The site in question is a largely helical surface that mixes greasy and charged chemistry: methionines, tyrosines and a valine lie among glutamines, glutamates, a lysine and an arginine. A binder has to cover the nonpolar parts while leaving the polar groups with partners or access to water. The target is an AraC family transcriptional regulator from Veillonellaceae, possibly just one domain of it, and the binder is a nanobody. Every structure and binding outcome described here comes from computation rather than measurement.

Target sequence: MSHITRPEIRKTVTYIKEHLSCNLSLRTIADEVFLSESYLSKLFKQEMNMNLMQYINQCRVREGEKILASSHESVDAISRRLGYHRTSYFCKIFKQYTGETPHAYRKKYNL

Starting nanobody: EVQLVESGGGVVQPGGSLRLSCVASRILSRYYIMAWYRQTPGNQRDWLATILGSGTATYADSVKGRFTVSRDNAKNTVYLQMNSLRPEDTALYYCRDSFDLYWGQGTLVTVSS

Backbone model:
Amino acid sequence: MSHITRPEIRKTVTYIKEHLSCNLSLRTIADEVFLSESYLSKLFKQEMNMNLMQYINQCRVREGEKILASSHESVDAISRRLGYHRTSYFCKIFKQYTGETPHAYRKKYNL
Amino acid sequence: EVQLVESGGGVVQPGGSLRLSCVASRILSRYYIMAWYRQTPGNQRDWLATILGSGTATYADSVKGRFTVSRDNAKNTVYLQMNSLRPEDTALYYCRDSFDLYWGQGTLVTVSS
């Protein structure tokens, strides 16, 4: 079922997906899975071939898509709810991952 | 359940080229980050390349300049163009969904004279 071979990385992925709105730091996650920050960072990169923050952004962008497609919530409000301090950064990350801006994405759903 | 299907593998002489394809069985916009890996018997899978929804790609040093990853979001397909193939590129090649961490079944590339 799971394609992740390391249980520590499975725990990390599960934790991230369950806490997207929270302050997700290397320290907080490392404490949750009982690893040092440096070891978690190294192990995550080895298993996932992306750093931890890249994976967090992927999860948040996916959640942002769901909100954009199902509500009229402003992009600014969505950005804050997903734990981003700056809406412009969220929009940049969203476009980097999806290929389009949050506005363009929502427009496809006539919302 | 999502199924990833790789194709395009085969036997090729050193210096030759192949183009691999990876198709998801369902059209879903959530495949933002896709990656290619390869595996030889008895070894861990080696990362080769990653591509984002925007088309931005990164490569392992071992294949940079020889391999190119691209995507067609409308067809939910990712490609790996492999040029200047060497015998050490012989492996089972996999695509991977980086969000749900699914693997395809792989497609075999054999580079031999």

Residues are numbered sequentially along each chain, not by an antibody scheme. In the starting model, CDR1 lies against target Q58, R62 and Y97, CDR2 meets target Q96 and Y97, and CDR3 reaches target K17, E47 and Q58. Each mutant is compared with the working design, the best so far, and every swap is in the nanobody.

R30D reverses the charge of a CDR1 arginine that rests against target R62, close to its like charge, and makes a backbone hydrogen bond to it. Computed binding goes down. The mutant has no reliable docked position, so its contacts cannot be read. Aspartate looks like a natural partner for R62, but pairing charges is evidently not enough here.

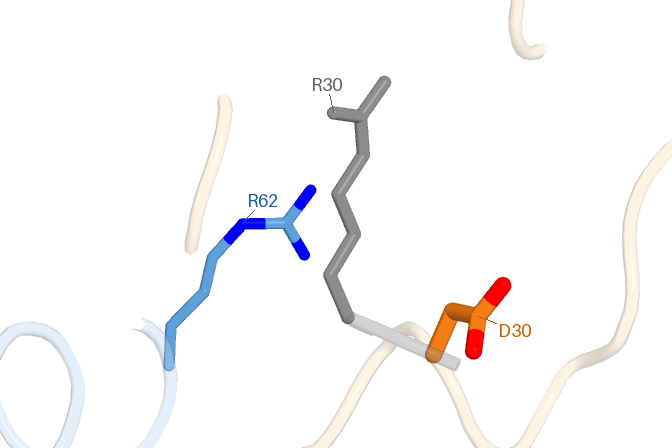
The R30D swap beside target R62, with the old side chain in gray, the new one in orange and target residues in blue. Each close-up shows one of several predicted models, with close polar atoms joined by dashes; only those that persist from model to model count as bonds in the text.

Y32K replaces a CDR1 tyrosine that touches target Q58, V61, R62, E65, Y97 and T98 and hydrogen bonds to E65. The swap is predicted to weaken binding, and the model cannot place the nanobody with certainty. Lysine could in principle pair with E65, but it probably brings an unwelcome charge into a partly nonpolar patch beside R62.

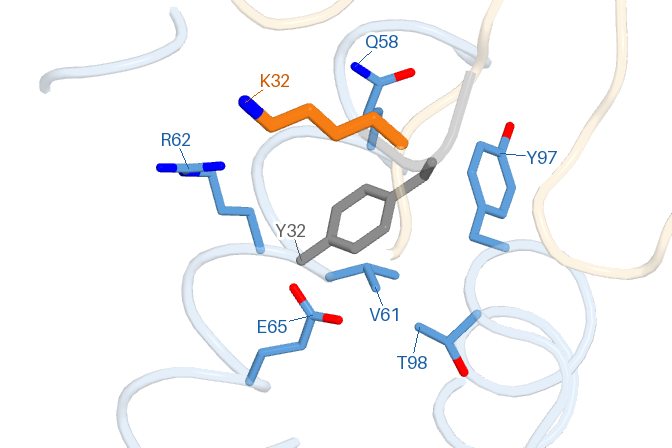
The Y32K swap among target Q58, V61, R62, E65, Y97 and T98.

Y31M alters the neighboring CDR1 tyrosine, which has no lasting contact with the target. Computed binding holds about level. Methionine makes no stable contact either, but binder R30 trades its backbone bond to target R62 for salt bridges with target E65 and E100 and a bond to the target T98 backbone. Binder Y32 also leaves target V61, and the gains and losses may cancel.

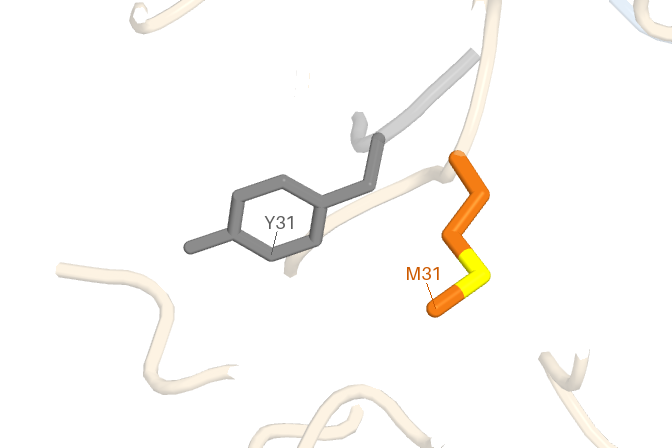
The Y31M swap, with no target residue near enough to draw.

S29A removes the hydroxyl from a CDR1 serine that only grazes target E65 and Y105. The prediction hardly moves. Alanine sits clear of the target, and binder F99 loses a backbone hydrogen bond to target Y55. Neither loss seems to matter much, and the starting nanobody remains the working design.

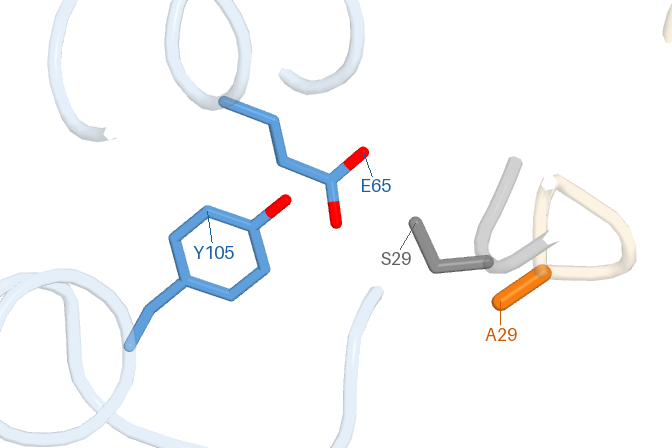
The S29A swap near target E65 and Y105.

In CDR3, S98L replaces a serine whose contact is a backbone hydrogen bond to target Q58. Computed binding goes up, and this mutant becomes the working design. Leucine lies against target M50, and covering that methionine with a nonpolar side chain is the likely benefit. Elsewhere, binder R96 gains a salt bridge with target E47 and binder R45 meets target H3, while binder L101 leaves target I4.

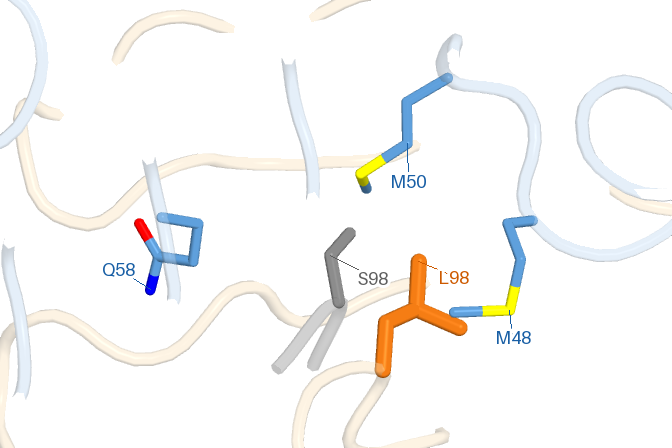
The S98L swap with target M48, M50 and Q58.

Y32L changes the CDR1 tyrosine that, in the current working design, leans on target R62 and hydrogen bonds to it. This is predicted to strengthen binding, and the swap is kept. Leucine gives up the hydrogen bond but settles against target Q58, V61, R62, Y97 and T98. A compact, uncharged side chain appears to suit this patch better than the larger tyrosine or the charged lysine.

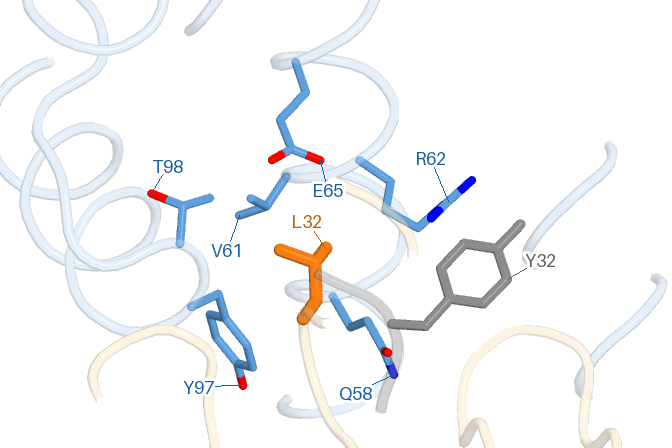
The Y32L swap among target Q58, V61, R62, E65, Y97 and T98.

F99K replaces a CDR3 phenylalanine that nestles against target K17, Q58, C59 and R62, with backbone hydrogen bonds to target K17 and Y55. Computed binding goes down sharply, and no dependable complex emerges. The ring probably covers the hydrocarbon stems of K17 and R62, whereas lysine would remove that flat surface and put a positive charge near both.

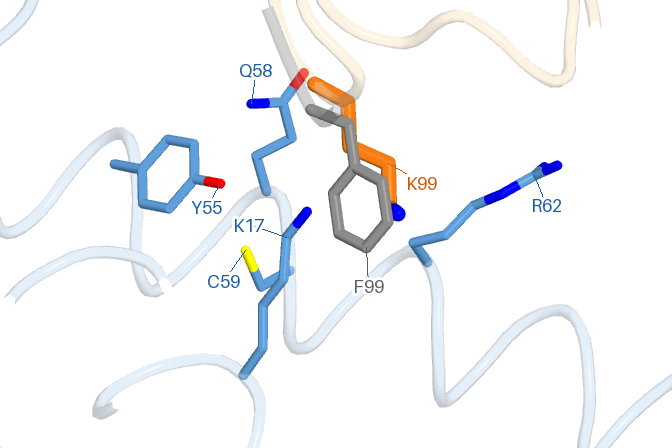
The F99K swap with target K17, Y55, Q58, C59 and R62.

L32I moves the branch point of the CDR1 leucine that contacts target Q58, V61, R62, Y97 and T98. Predicted binding is essentially unchanged. Isoleucine only brushes Q58, so the wider contacts of leucine seem dispensable, and their gain may not be the whole reason it improves on tyrosine.

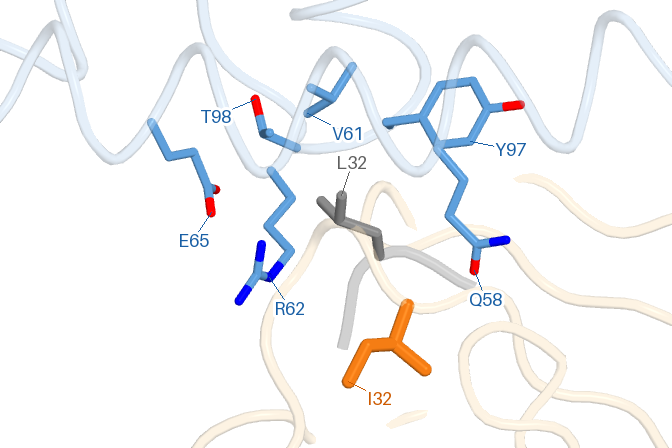
The L32I swap among target Q58, V61, R62, E65, Y97 and T98.

L32H puts a small polar ring in place of the same leucine, with its contacts from target Q58 to T98. Computed binding stays where it is. Histidine just reaches Q58, while binder Y31 comes to rest on target E65. The position thus seems to accept several medium-sized, largely uncharged side chains, and the working design keeps leucine.

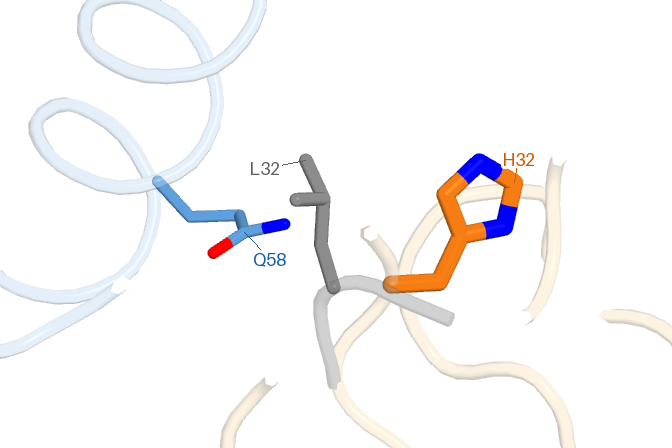
The L32H swap near target Q58, with the old binder laid onto the new pose.

S54Q lengthens a CDR2 serine that touches target Q96 and hydrogen bonds to its backbone. There is no real change in computed binding. The glutamine keeps that bond and contacts target Y97, but binder L32 and I33 lose touch with Y97, and binder G53 loses its backbone bond to it. The longer side chain apparently exchanges contacts without adding to them.

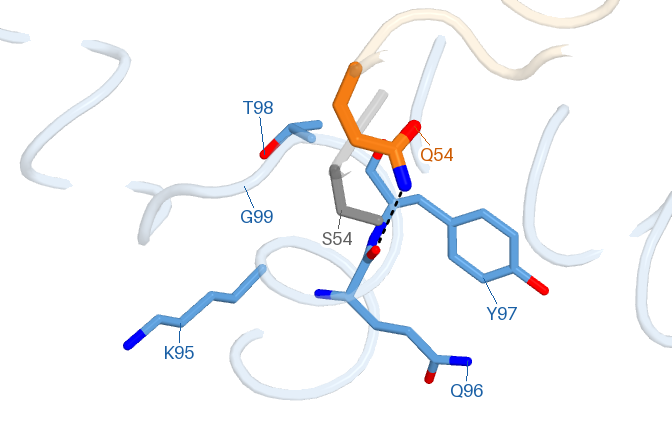
The S54Q swap beside target K95, Q96, Y97, T98 and G99.

L101W enlarges a CDR3 leucine that sits against target V13 and M48. The swap is predicted to weaken binding greatly, and the mutant's placement is too uncertain to interpret. Although these neighbors are nonpolar, there may be too little room for an indole ring.

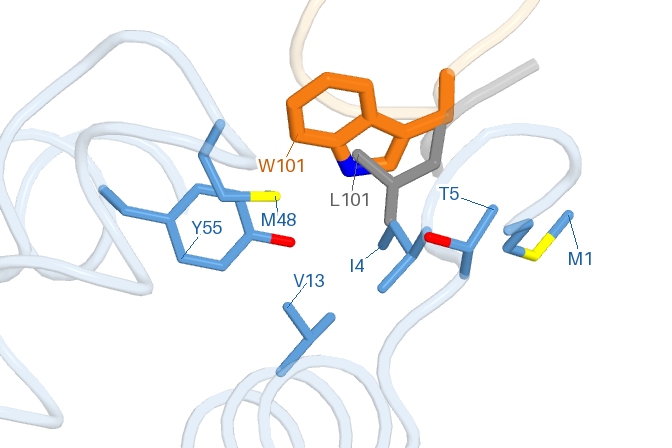
The L101W swap with target M1, I4, T5, V13, M48 and Y55.

L52M exchanges the CDR2 leucine lying on target Q96 and Y97 for a more flexible side chain of similar size. Computed binding is much the same. Methionine covers both residues, which suggests that either nonpolar side chain serves, although binder L32 loses contact with Y97. The working design still carries only S98L and Y32L.

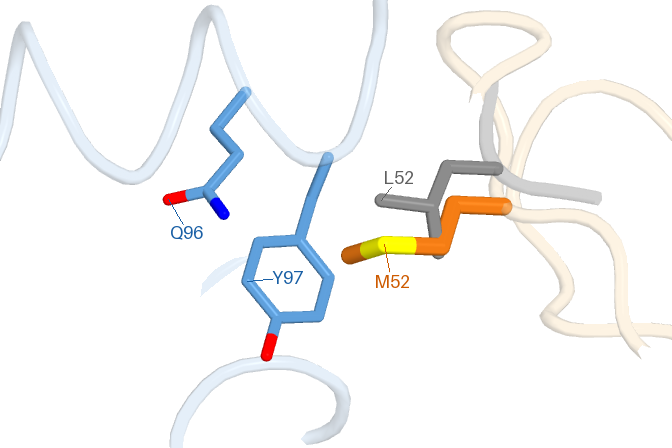
The L52M swap against target Q96 and Y97.

One mutant combines R30S, I33V, L52F and L101G. Beforehand, binder R30 only skims target R62, binder I33 contacts target M50, Q58 and Y97, binder L52 lies on target Q96 and Y97, and binder L101 touches target V13 and M48. Computed binding goes up by a wide margin, and all four swaps enter the working design.

The new V33 and F52 keep their predecessors' partners, and binder V33 and L98 each gain a backbone hydrogen bond to target Q58. Binder S30 lightly touches target R62 and E65, and G101 grazes target H3. Bonds from binder R96 to target T5 and from binder F99 to target K17 disappear. Smaller side chains may let the loops sit closer to Q58, but no single swap can take the credit.

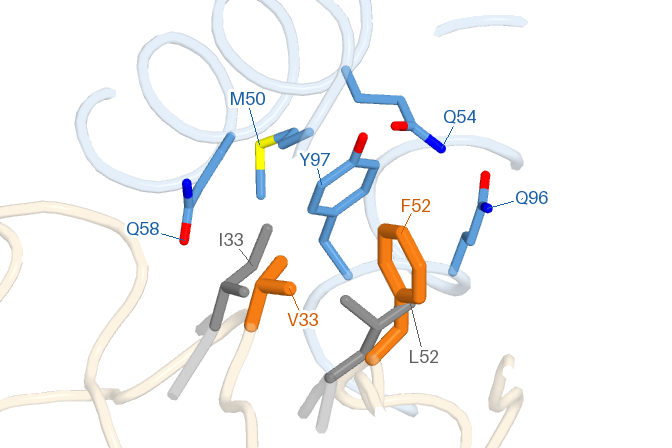
The I33V and L52F swaps with target M50, Q54, Q58, Q96 and Y97.

T58N changes a CDR2 threonine that stays clear of the target. Predicted binding neither rises nor falls appreciably. Asparagine also finds no steady partner, as expected for a position outside the interface, and the swap is not kept.

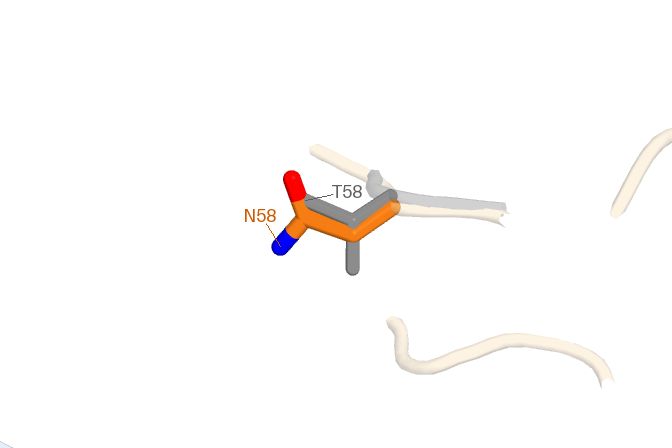
The T58N swap, with no target residue within drawing distance.

V33M lengthens the CDR1 valine that contacts target M50, Q58 and Y97 and makes a backbone hydrogen bond to Q58. Computed binding goes down steeply. Methionine retains all of these interactions, so the contacts do not explain the drop. One possibility is that the site needs a compact side chain branched near the backbone, as both valine and isoleucine are.

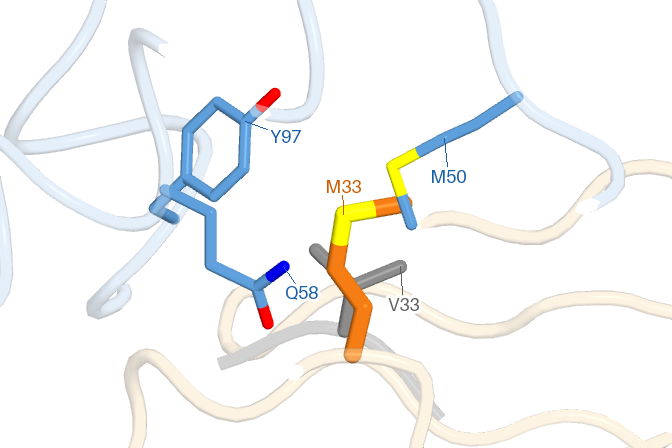
The V33M swap with target M50, Q58 and Y97.

Y31I replaces the CDR1 tyrosine that still has no stable partner on the target. The swap is predicted to strengthen binding and joins the working design. Isoleucine itself makes only glancing contact with target Y97, but binder S29 now rests on target R62, and binder S30 gains backbone hydrogen bonds to target R62 and E65. The benefit probably comes through loop shape. Methionine gave no gain here in an earlier background, so branching may matter more than simply removing the ring.

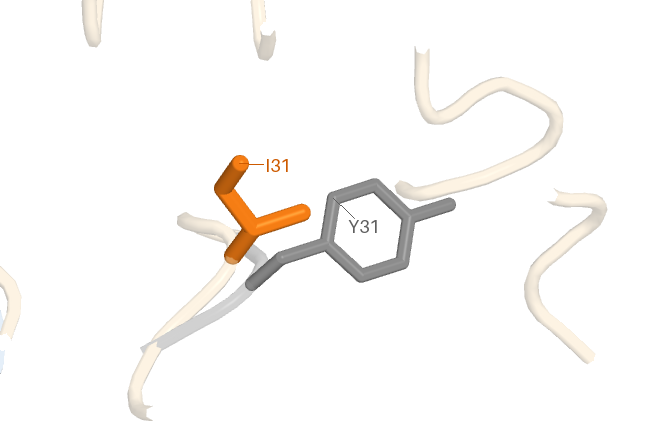
The Y31I swap, with no target residue close enough to show.

Another mutant combines S54A, L98F, F99Q and G101R. In the working design, binder S54 hydrogen bonds to the backbone of target Q96, and binder L98 covers target M50 and bonds through its backbone to target Q58. Binder F99 lies against target K17, Q58, C59 and R62, and binder G101 is just within reach of target H3. Computed binding goes down heavily, and the model offers no trustworthy arrangement. Losing the F99 ring and adding bulk at position 101 both echo earlier losses, but the blame cannot be divided among the four swaps.

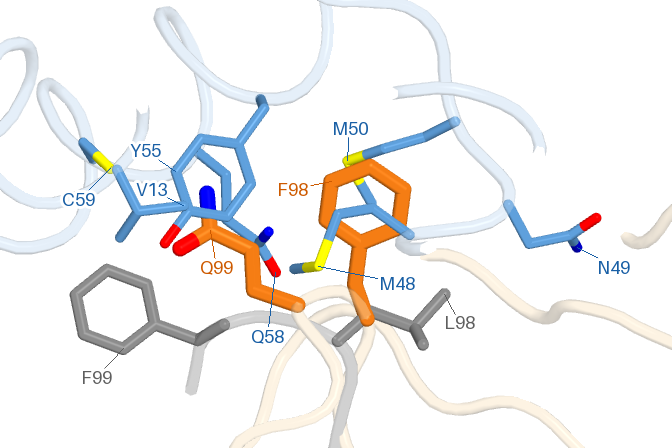
The F99Q and L98F swaps with target V13, M48, N49, M50, Y55, Q58 and C59, with the mutant laid onto the earlier design's pose.

The best design overall carries R30S, Y31I, Y32L, I33V, L52F, S98L and L101G. It is predicted to bind far more strongly than the start, and its interface is modelled with confidence.

Final nanobody: EVQLVESGGGVVQPGGSLRLSCVASRILSSILVMAWYRQTPGNQRDWLATIFGSGTATYADSVKGRFTVSRDNAKNTVYLQMNSLRPEDTALYYCRDLFDGYWGQGTLVTVSS

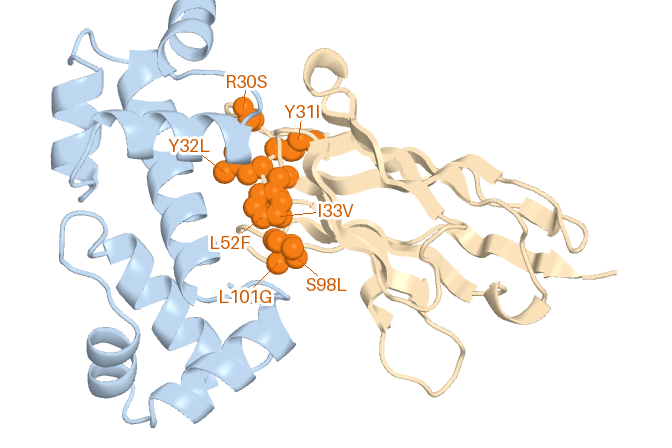
The whole final complex, with the target in pale blue, the binder in pale orange and side chains that differ from the start as orange spheres.

The predictions favor a binder that covers target M50, Q58, R62 and Y97 with uncharged side chains while hydrogen bonding through its backbone. The core is a short branched residue at binder position 33 and leucine at 98, both against target M50 and bonded to target Q58, together with phenylalanine at 99 against target K17, C59 and R62. Binder position 32 takes leucine, isoleucine or histidine, and isoleucine at 31 appears to help binder S30 bond to target R62 and E65. In CDR2, a nonpolar residue at 52 covers target Q96 and Y97, while binder G53 and S54 bond to their backbone. Binder R96 and D100 pair with target E47 and K17 in the model, although neither is tested by a swap. The predictions argue against aspartate at binder position 30, lysine at 32 or 99, methionine at 33 and a side chain as bulky as tryptophan at 101.